A binder at this site on a Thalassotalea cell division inhibitor had to cover a helix of mixed chemistry, where exposed hydrophobic side chains ran into a cluster of charges. Burying the first meant finding partners for the second. Every structure and effect on binding described here was computed, and none has been tested experimentally.

Target: MNNLTTVSTTAKRPIHWLNVKSIQEVSQASLQYVDICKRHALDKKWVLLVNPEGEAIAALNDLPHLDKSKILKVNTTKTPVSFDNIKSALCKGNCSAVVLCNPCLKQQEIAELQKYARLGKTECVVLTNNKTIH

Starting nanobody: QVQLVESGGGLVQAGGSLRLSCAASRSSVTPNIMGWYRQAPGKQRELVADIFRNGRIVYADSVKGRFTIARDNAKNTAYLQMNSLKPEDTAVYYCNAVGLDNVLQILWGQGTQVTVSS

Predicted complex (target, then binder):
Amino acid sequence: MNNLTTVSTTAKRPIHWLNVKSIQEVSQASLQYVDICKRHALDKKWVLLVNPEGEAIAALNDLPHLDKSKILKVNTTKTPVSFDNIKSALCKGNCSAVVLCNPCLKQQEIAELQKYARLGKTECVVLTNNKTIH
Amino acid sequence: QVQLVESGGGLVQAGGSLRLSCAASRSSVTPNIMGWYRQAPGKQRELVADIFRNGRIVYADSVKGRFTIARDNAKNTAYLQMNSLKPEDTAVYYCNAVGLDNVLQILWGQGTQVTVSS
Repeated sequence: MNNLTTVSTTAKRPIHWLNVKSIQEVSQASLQYVDICKRHALDKKWVLLVNPEGEAIAALNDLPHLDKSKILKVNTTKTPVSFDNIKSALCKGNCSAVVLCNPCLKQQEIAELQKYARLGKTECVVLTNNKTIH
Repeated sequence: QVQLVESGGGLVQAGGSLRLSCAASRSSVTPNIMGWYRQAPGKQRELVADIFRNGRIVYADSVKGRFTIARDNAKNTAYLQMNSLKPEDTAVYYCNAVGLDNVLQILWGQGTQVTVSS
């Protein structure tokens, strides 16, 4: 019979410098943008959005009381943002948050972002439309 | 259809206290964010406080230490305790809720007047 004496520890929530979220609908992405902007509302640094979906970011225009003055948007059409550029944005200390929308990164590279986010004290959020893959 | 129902506004003397309540009626889901904004005559609506489902709170600098926001997720209700009120706090206070069922939806209350007399 199985031994069930393994003690379950109550884990405290660590500081999460990297958050990876699966987004299936435009309105879920829009909610993440609003949530991140509100979480960092009183920080003096930028909130950087990398390749936000046009429809998702456009929904924020219907929110006249959301402070959007700290939002920087970067759109690339042919050249994905490189891992080196992402590391630089996280480490420079100019941003309180960096949001990566469907980045073209390997899983190992995504896992590495936590180190750079922690070093720059910059929250990194990865929004991906991938579900469980078989 | 989800509505925000506000209560607790009124007239109070400087140094006094008021407690605002805001309930998200007819909702089976807890909003991701609940909070208050205020608008004084001739000014733009400004953030007073937000409280996130996970308990994180953001206060405007002008109210820190005087106002306390809390939420009861089981009742989908947020509360704003306003202490040490000043005439500068006079405004219409609007409840706000953001995010239902993990999608973007923005709800506003009709507003409640808070008047602080000297």

Numbering is sequential along each chain, not by an antibody scheme. Initially, the binder's CDR3 lay along target Ser27, Leu31 and Val34, while CDR1 and CDR2 faced target Asp35, Lys38 and Arg39. This design was the first baseline.

Trial 1 paired I33V with L104S, and predicted binding deteriorated sharply. No reliable pose emerged. Binder Ile33 had rested on target Asp35 and Lys38, and binder Leu104 on target Ser30, Leu31 and Val34. Both changes removed hydrocarbon surface, so either could have been responsible.

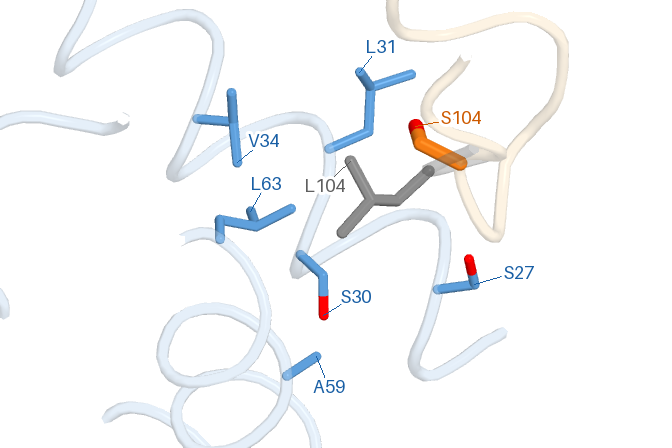
L104S on the earlier pose, with the old side chain gray, the new one orange and target residues, including Leu31 and Val34, blue. Each close-up shows one of several predicted models, with close polar atoms joined by dashes; the discussion ignores those that don't recur across predictions.

The predicted effect of V98D and V103S in trial 2 was much weaker binding. The model could not place this variant confidently. Binder Val103 had leaned on target Ser27, while Val98 grazed target Leu31, Val34 and Lys38. Burying a carboxylate there may have been costly, though the serine could also have contributed.

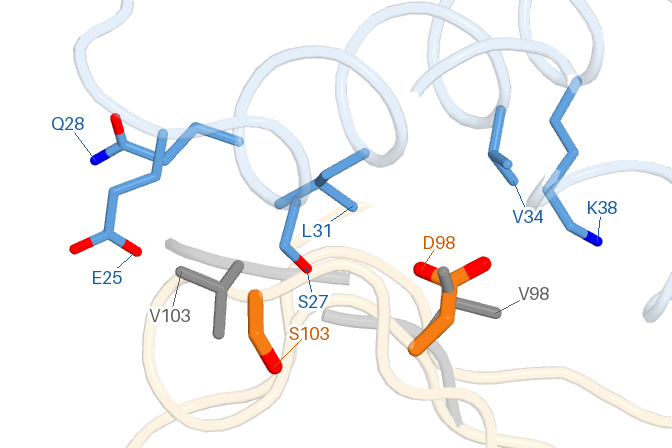
V98D and V103S on the earlier pose, near target Ser27, Leu31, Val34 and Lys38.

Trial 3 combined R53L, Y59L and V103T, and the predicted hold on the target tightened. Binder position 53 made no consistent contact before or after, position 59 remained peripheral, and Thr103 lay against target Ser27 as valine had. Binder Asp72 newly met target Leu4. These contacts did not clearly explain the gain, and all three changes entered the baseline.

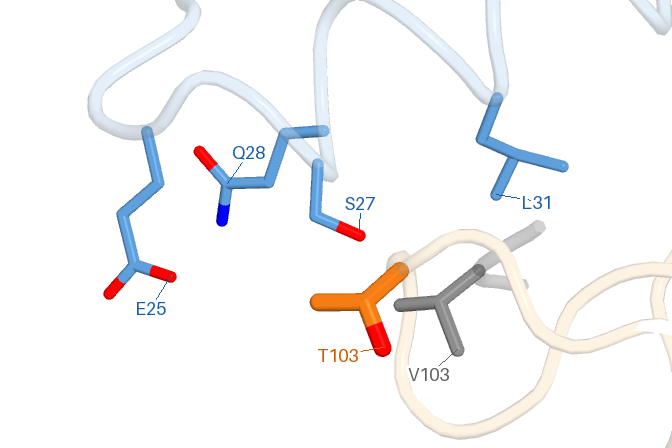
V103T beside target Glu25, Ser27 and Gln28.

In trial 4's R56K and I57T variant, modeled recognition of the target was intact, at about the baseline level. Binder Arg56 had formed a salt bridge with target Glu123 but also pressed against the like charge of target Arg39. Lysine kept only the Arg39 contact, and Thr57 lost isoleucine's contact with target Val7. Reduced repulsion may have offset those losses. The baseline stayed.

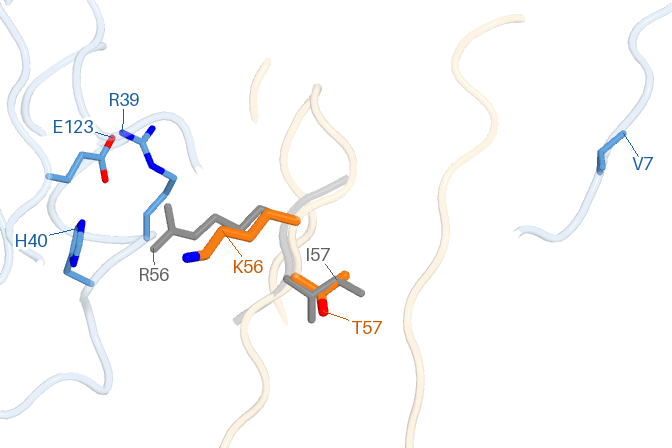
R56K and I57T with target Val7, Arg39 and Glu123.

With R56D installed in trial 5, the nanobody was predicted to be a superior binder. Aspartate formed a salt bridge with target Arg39, and the pose shifted, giving up the contacts with target Glu123 and Leu4. Turning repulsion into attraction was the likely benefit, and Asp56 joined the baseline.

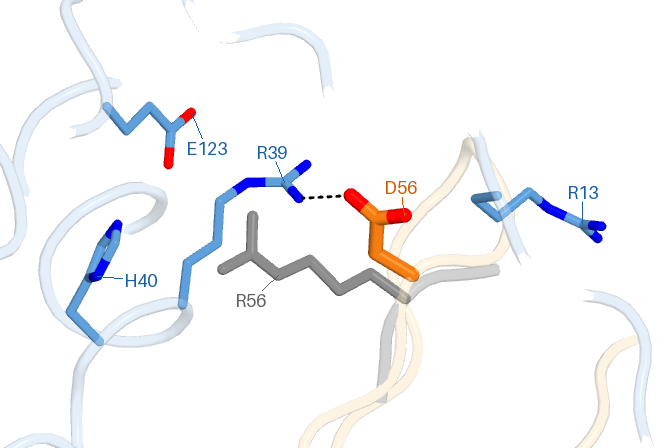
R56D with target Arg13, Arg39 and Glu123.

Trial 6 introduced F52T, and computed binding fell far below the baseline. No dependable pose remained. The binder's phenyl ring had spanned target Asp35, Lys38 and Arg39. Long charged side chains offer methylene groups for a ring to lie on, and threonine was probably too small to cover them.

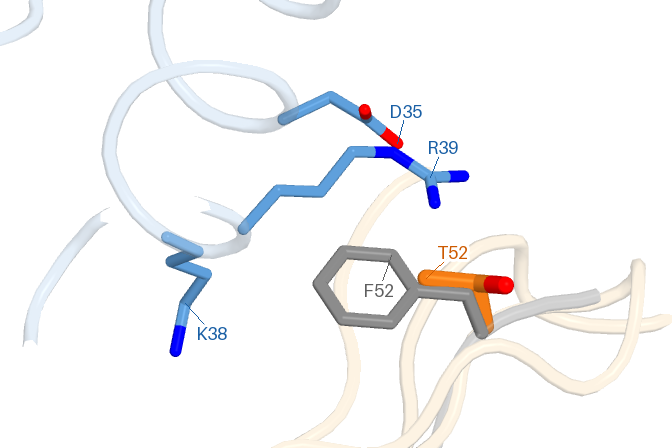
F52T on the earlier pose, facing target Asp35, Lys38 and Arg39.

The expected effect of D56K in trial 7 was weaker binding. The pose moved, and the binder's lysine touched target Arg39 without a salt bridge, consistent with a preference for negative charge here.

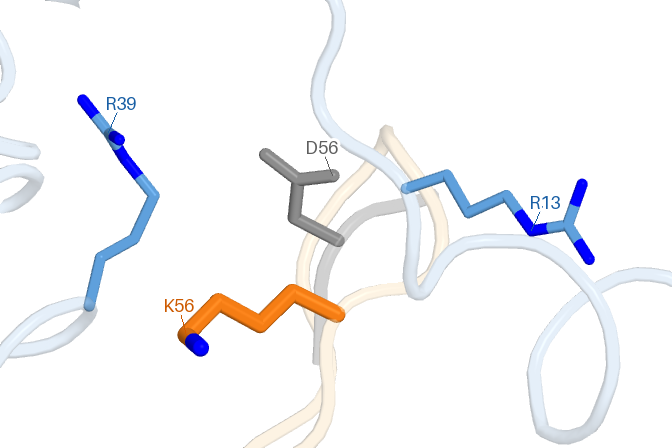
D56K near target Arg13 and Arg39.

Trial 8 brought together N32F, D56Y and V98E, and the predicted hold became far looser. There was no trustworthy pose to inspect. Tyrosine removed the binder's charge partner for target Arg39, phenylalanine added bulk near target Leu31, and glutamate put a charge near target Val34. Their effects could not be separated.

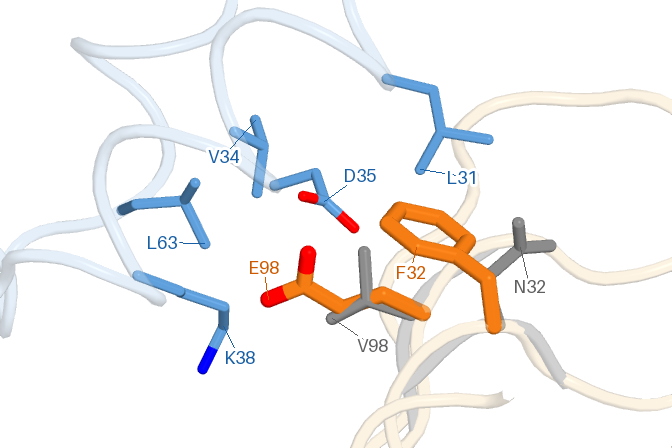
V98E and N32F on the earlier pose, near target Leu31, Val34 and Lys38.

In trial 9's V98I and I106L variant, predicted recognition was much poorer. Binder Ile98 settled against target Val34 and Lys38, and Leu106 reached target Pro64 as well as Leu63. However, binder Thr103 lost contact with target Ser27, and Leu104 lost its backbone hydrogen bonds to that serine. The new shapes may have displaced CDR3, although the contacts alone left the size of the drop unexplained.

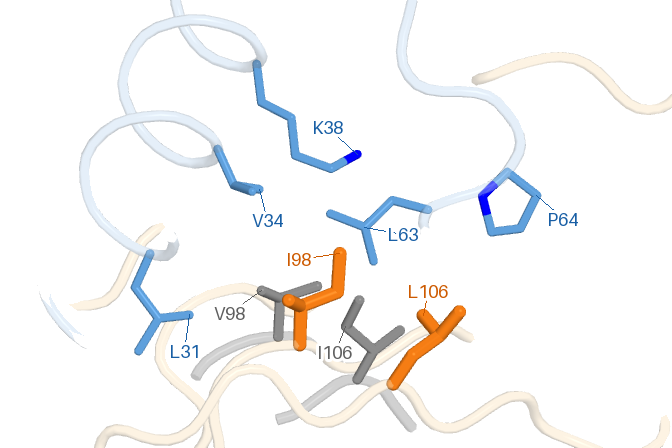
V98I and I106L with target Val34, Lys38, Leu63 and Pro64.

With L59Y and G99I in trial 10, the design was expected to be a better binder. The restored Tyr59 only brushed target Leu42, and Ile99 made no steady contact where glycine had grazed target Leu31. Elsewhere, binder Asn32 met target Leu31, Asp56 lay more closely against target Arg39, and Asn96 gained a hydrogen bond to target Lys38. The same Ser27 contacts vanished as in trial 9, so they were evidently dispensable. The benefit seemed indirect, perhaps from a reshaped CDR3, and both changes were carried forward.

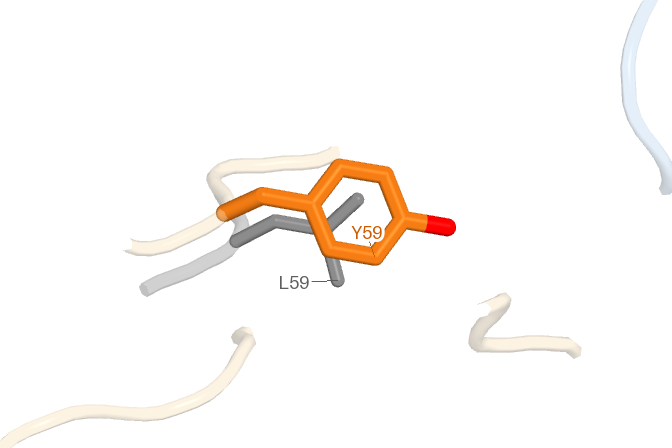
L59Y, with no target residue close enough to be drawn.

Trial 11 made I51L, D56P and V98G, and modeled binding deteriorated steeply. The nanobody adopted a different pose, with Pro56 on target Ser69 and Gly98 barely reaching target Trp46. Binder position 51 had no stable contact either way. Losing both the Arg39 salt bridge and valine's fit against target Val34 and Lys38 plausibly undid the original arrangement.

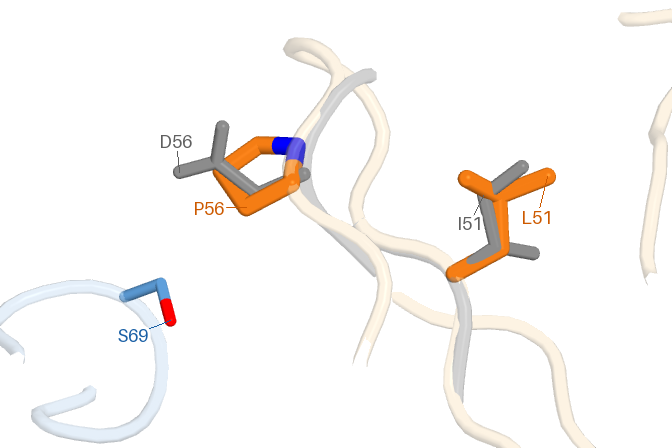
D56P and I51L, with the old binder laid onto the new pose and target Ser69 drawn.

The computed effect of D56T in trial 12 was weaker binding. Threonine still touched target Arg39 but could not pair with its charge, and the backbone of binder Asn54 lost a hydrogen bond to target Arg13. A small polar side chain was apparently not enough.

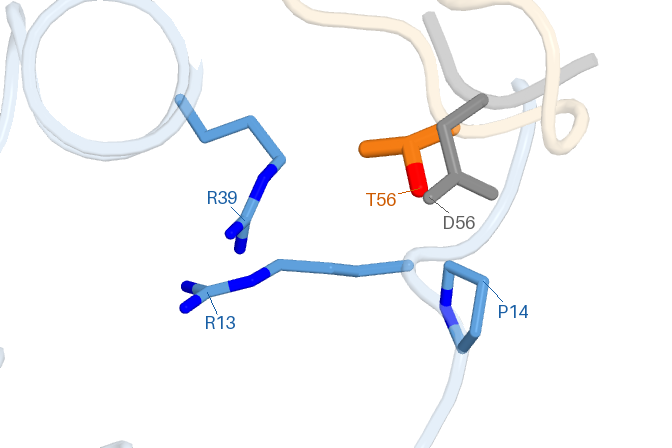
D56T with target Arg13, Pro14 and Arg39.

Trial 13 made L104D, and the computed hold loosened greatly. The variant had no convincing pose. Binder Leu104 had covered target Ser30 and Leu31, where a carboxylate would presumably shed water without finding a countercharge.

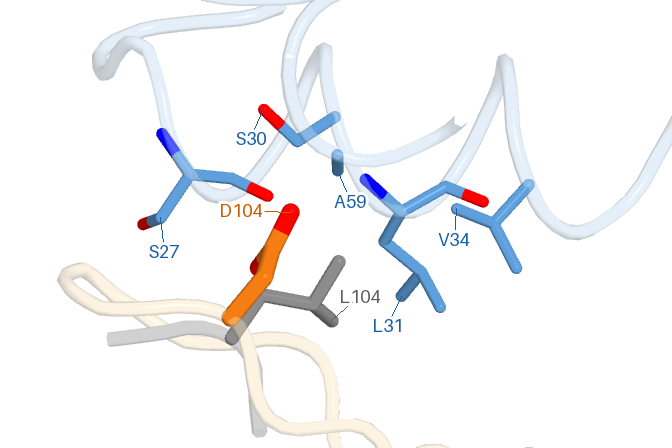
L104D on the earlier pose, near target Ser30, Leu31 and Val34.

When trial 14 put D56K on the current baseline, predicted recognition was far poorer. As with threonine, the salt bridge to target Arg39 and the hydrogen bond to target Arg13 disappeared. Lysine also brought positive charge toward the arginines, which may explain its larger penalty.

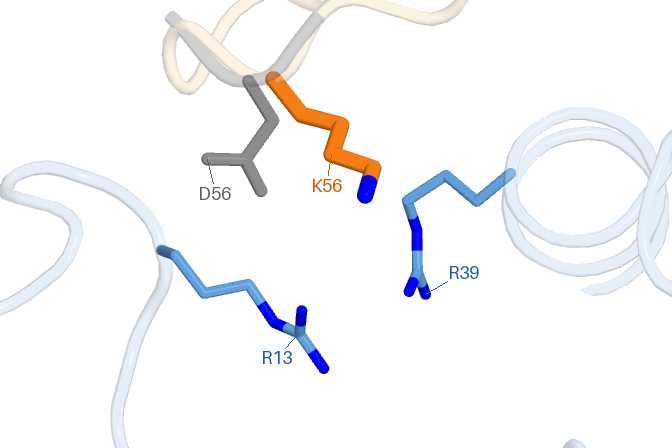
D56K with target Arg13 and Arg39.

With Y59F and L104T in trial 15, the nanobody was predicted to be an inferior binder. Phe59 stayed marginal at target Leu42. Binder Thr104 traded leucine's packing for hydrogen bonds to the target backbone at Ser27 and Leu31, while Ile106 picked up target Val34. The polar contacts probably did not repay the lost hydrophobic cover, though Y59F may have contributed.

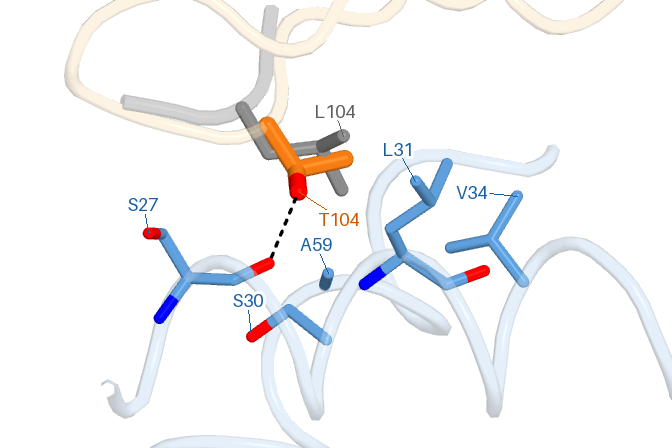
L104T beside target Ser27, Ser30 and Leu31.

The best design came from trial 10 and carried R53L, R56D, G99I and V103T. Its interface was modeled confidently, and its predicted binding was far better than the start's.

Final nanobody: QVQLVESGGGLVQAGGSLRLSCAASRSSVTPNIMGWYRQAPGKQRELVADIFLNGDIVYADSVKGRFTIARDNAKNTAYLQMNSLKPEDTAVYYCNAVILDNTLQILWGQGTQVTVSS

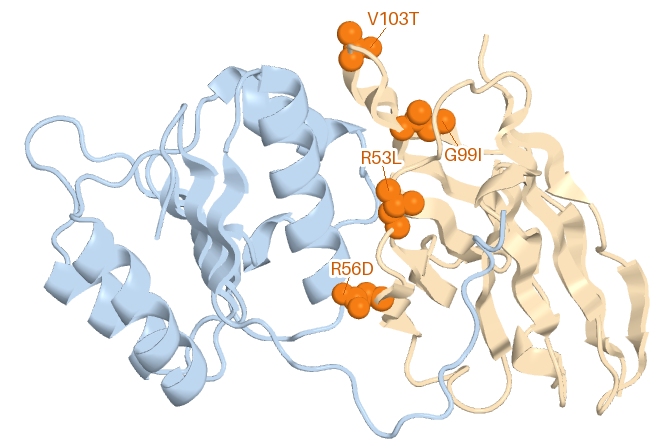
The final complex, with the target pale blue, the binder pale orange and side chains that differ from the start as orange spheres.

The predictions favored a binder that answered the target's basic residues with acids: Asp56 for target Arg39 and, though never varied, Asp50 for target Lys38, supported by hydrogen bonds from binder Tyr37 and Asn96. They also favored the broad ring of binder Phe52 across the charged cluster and hydrophobic Leu104 over target Leu31. Binder Ile33, Val98 and Ile106 supplied further packing and looked safest left alone, although none was changed in isolation. The clearest things to avoid were a basic or neutral residue at binder position 56, a small one at 52, and a charged or probably any polar one at 104.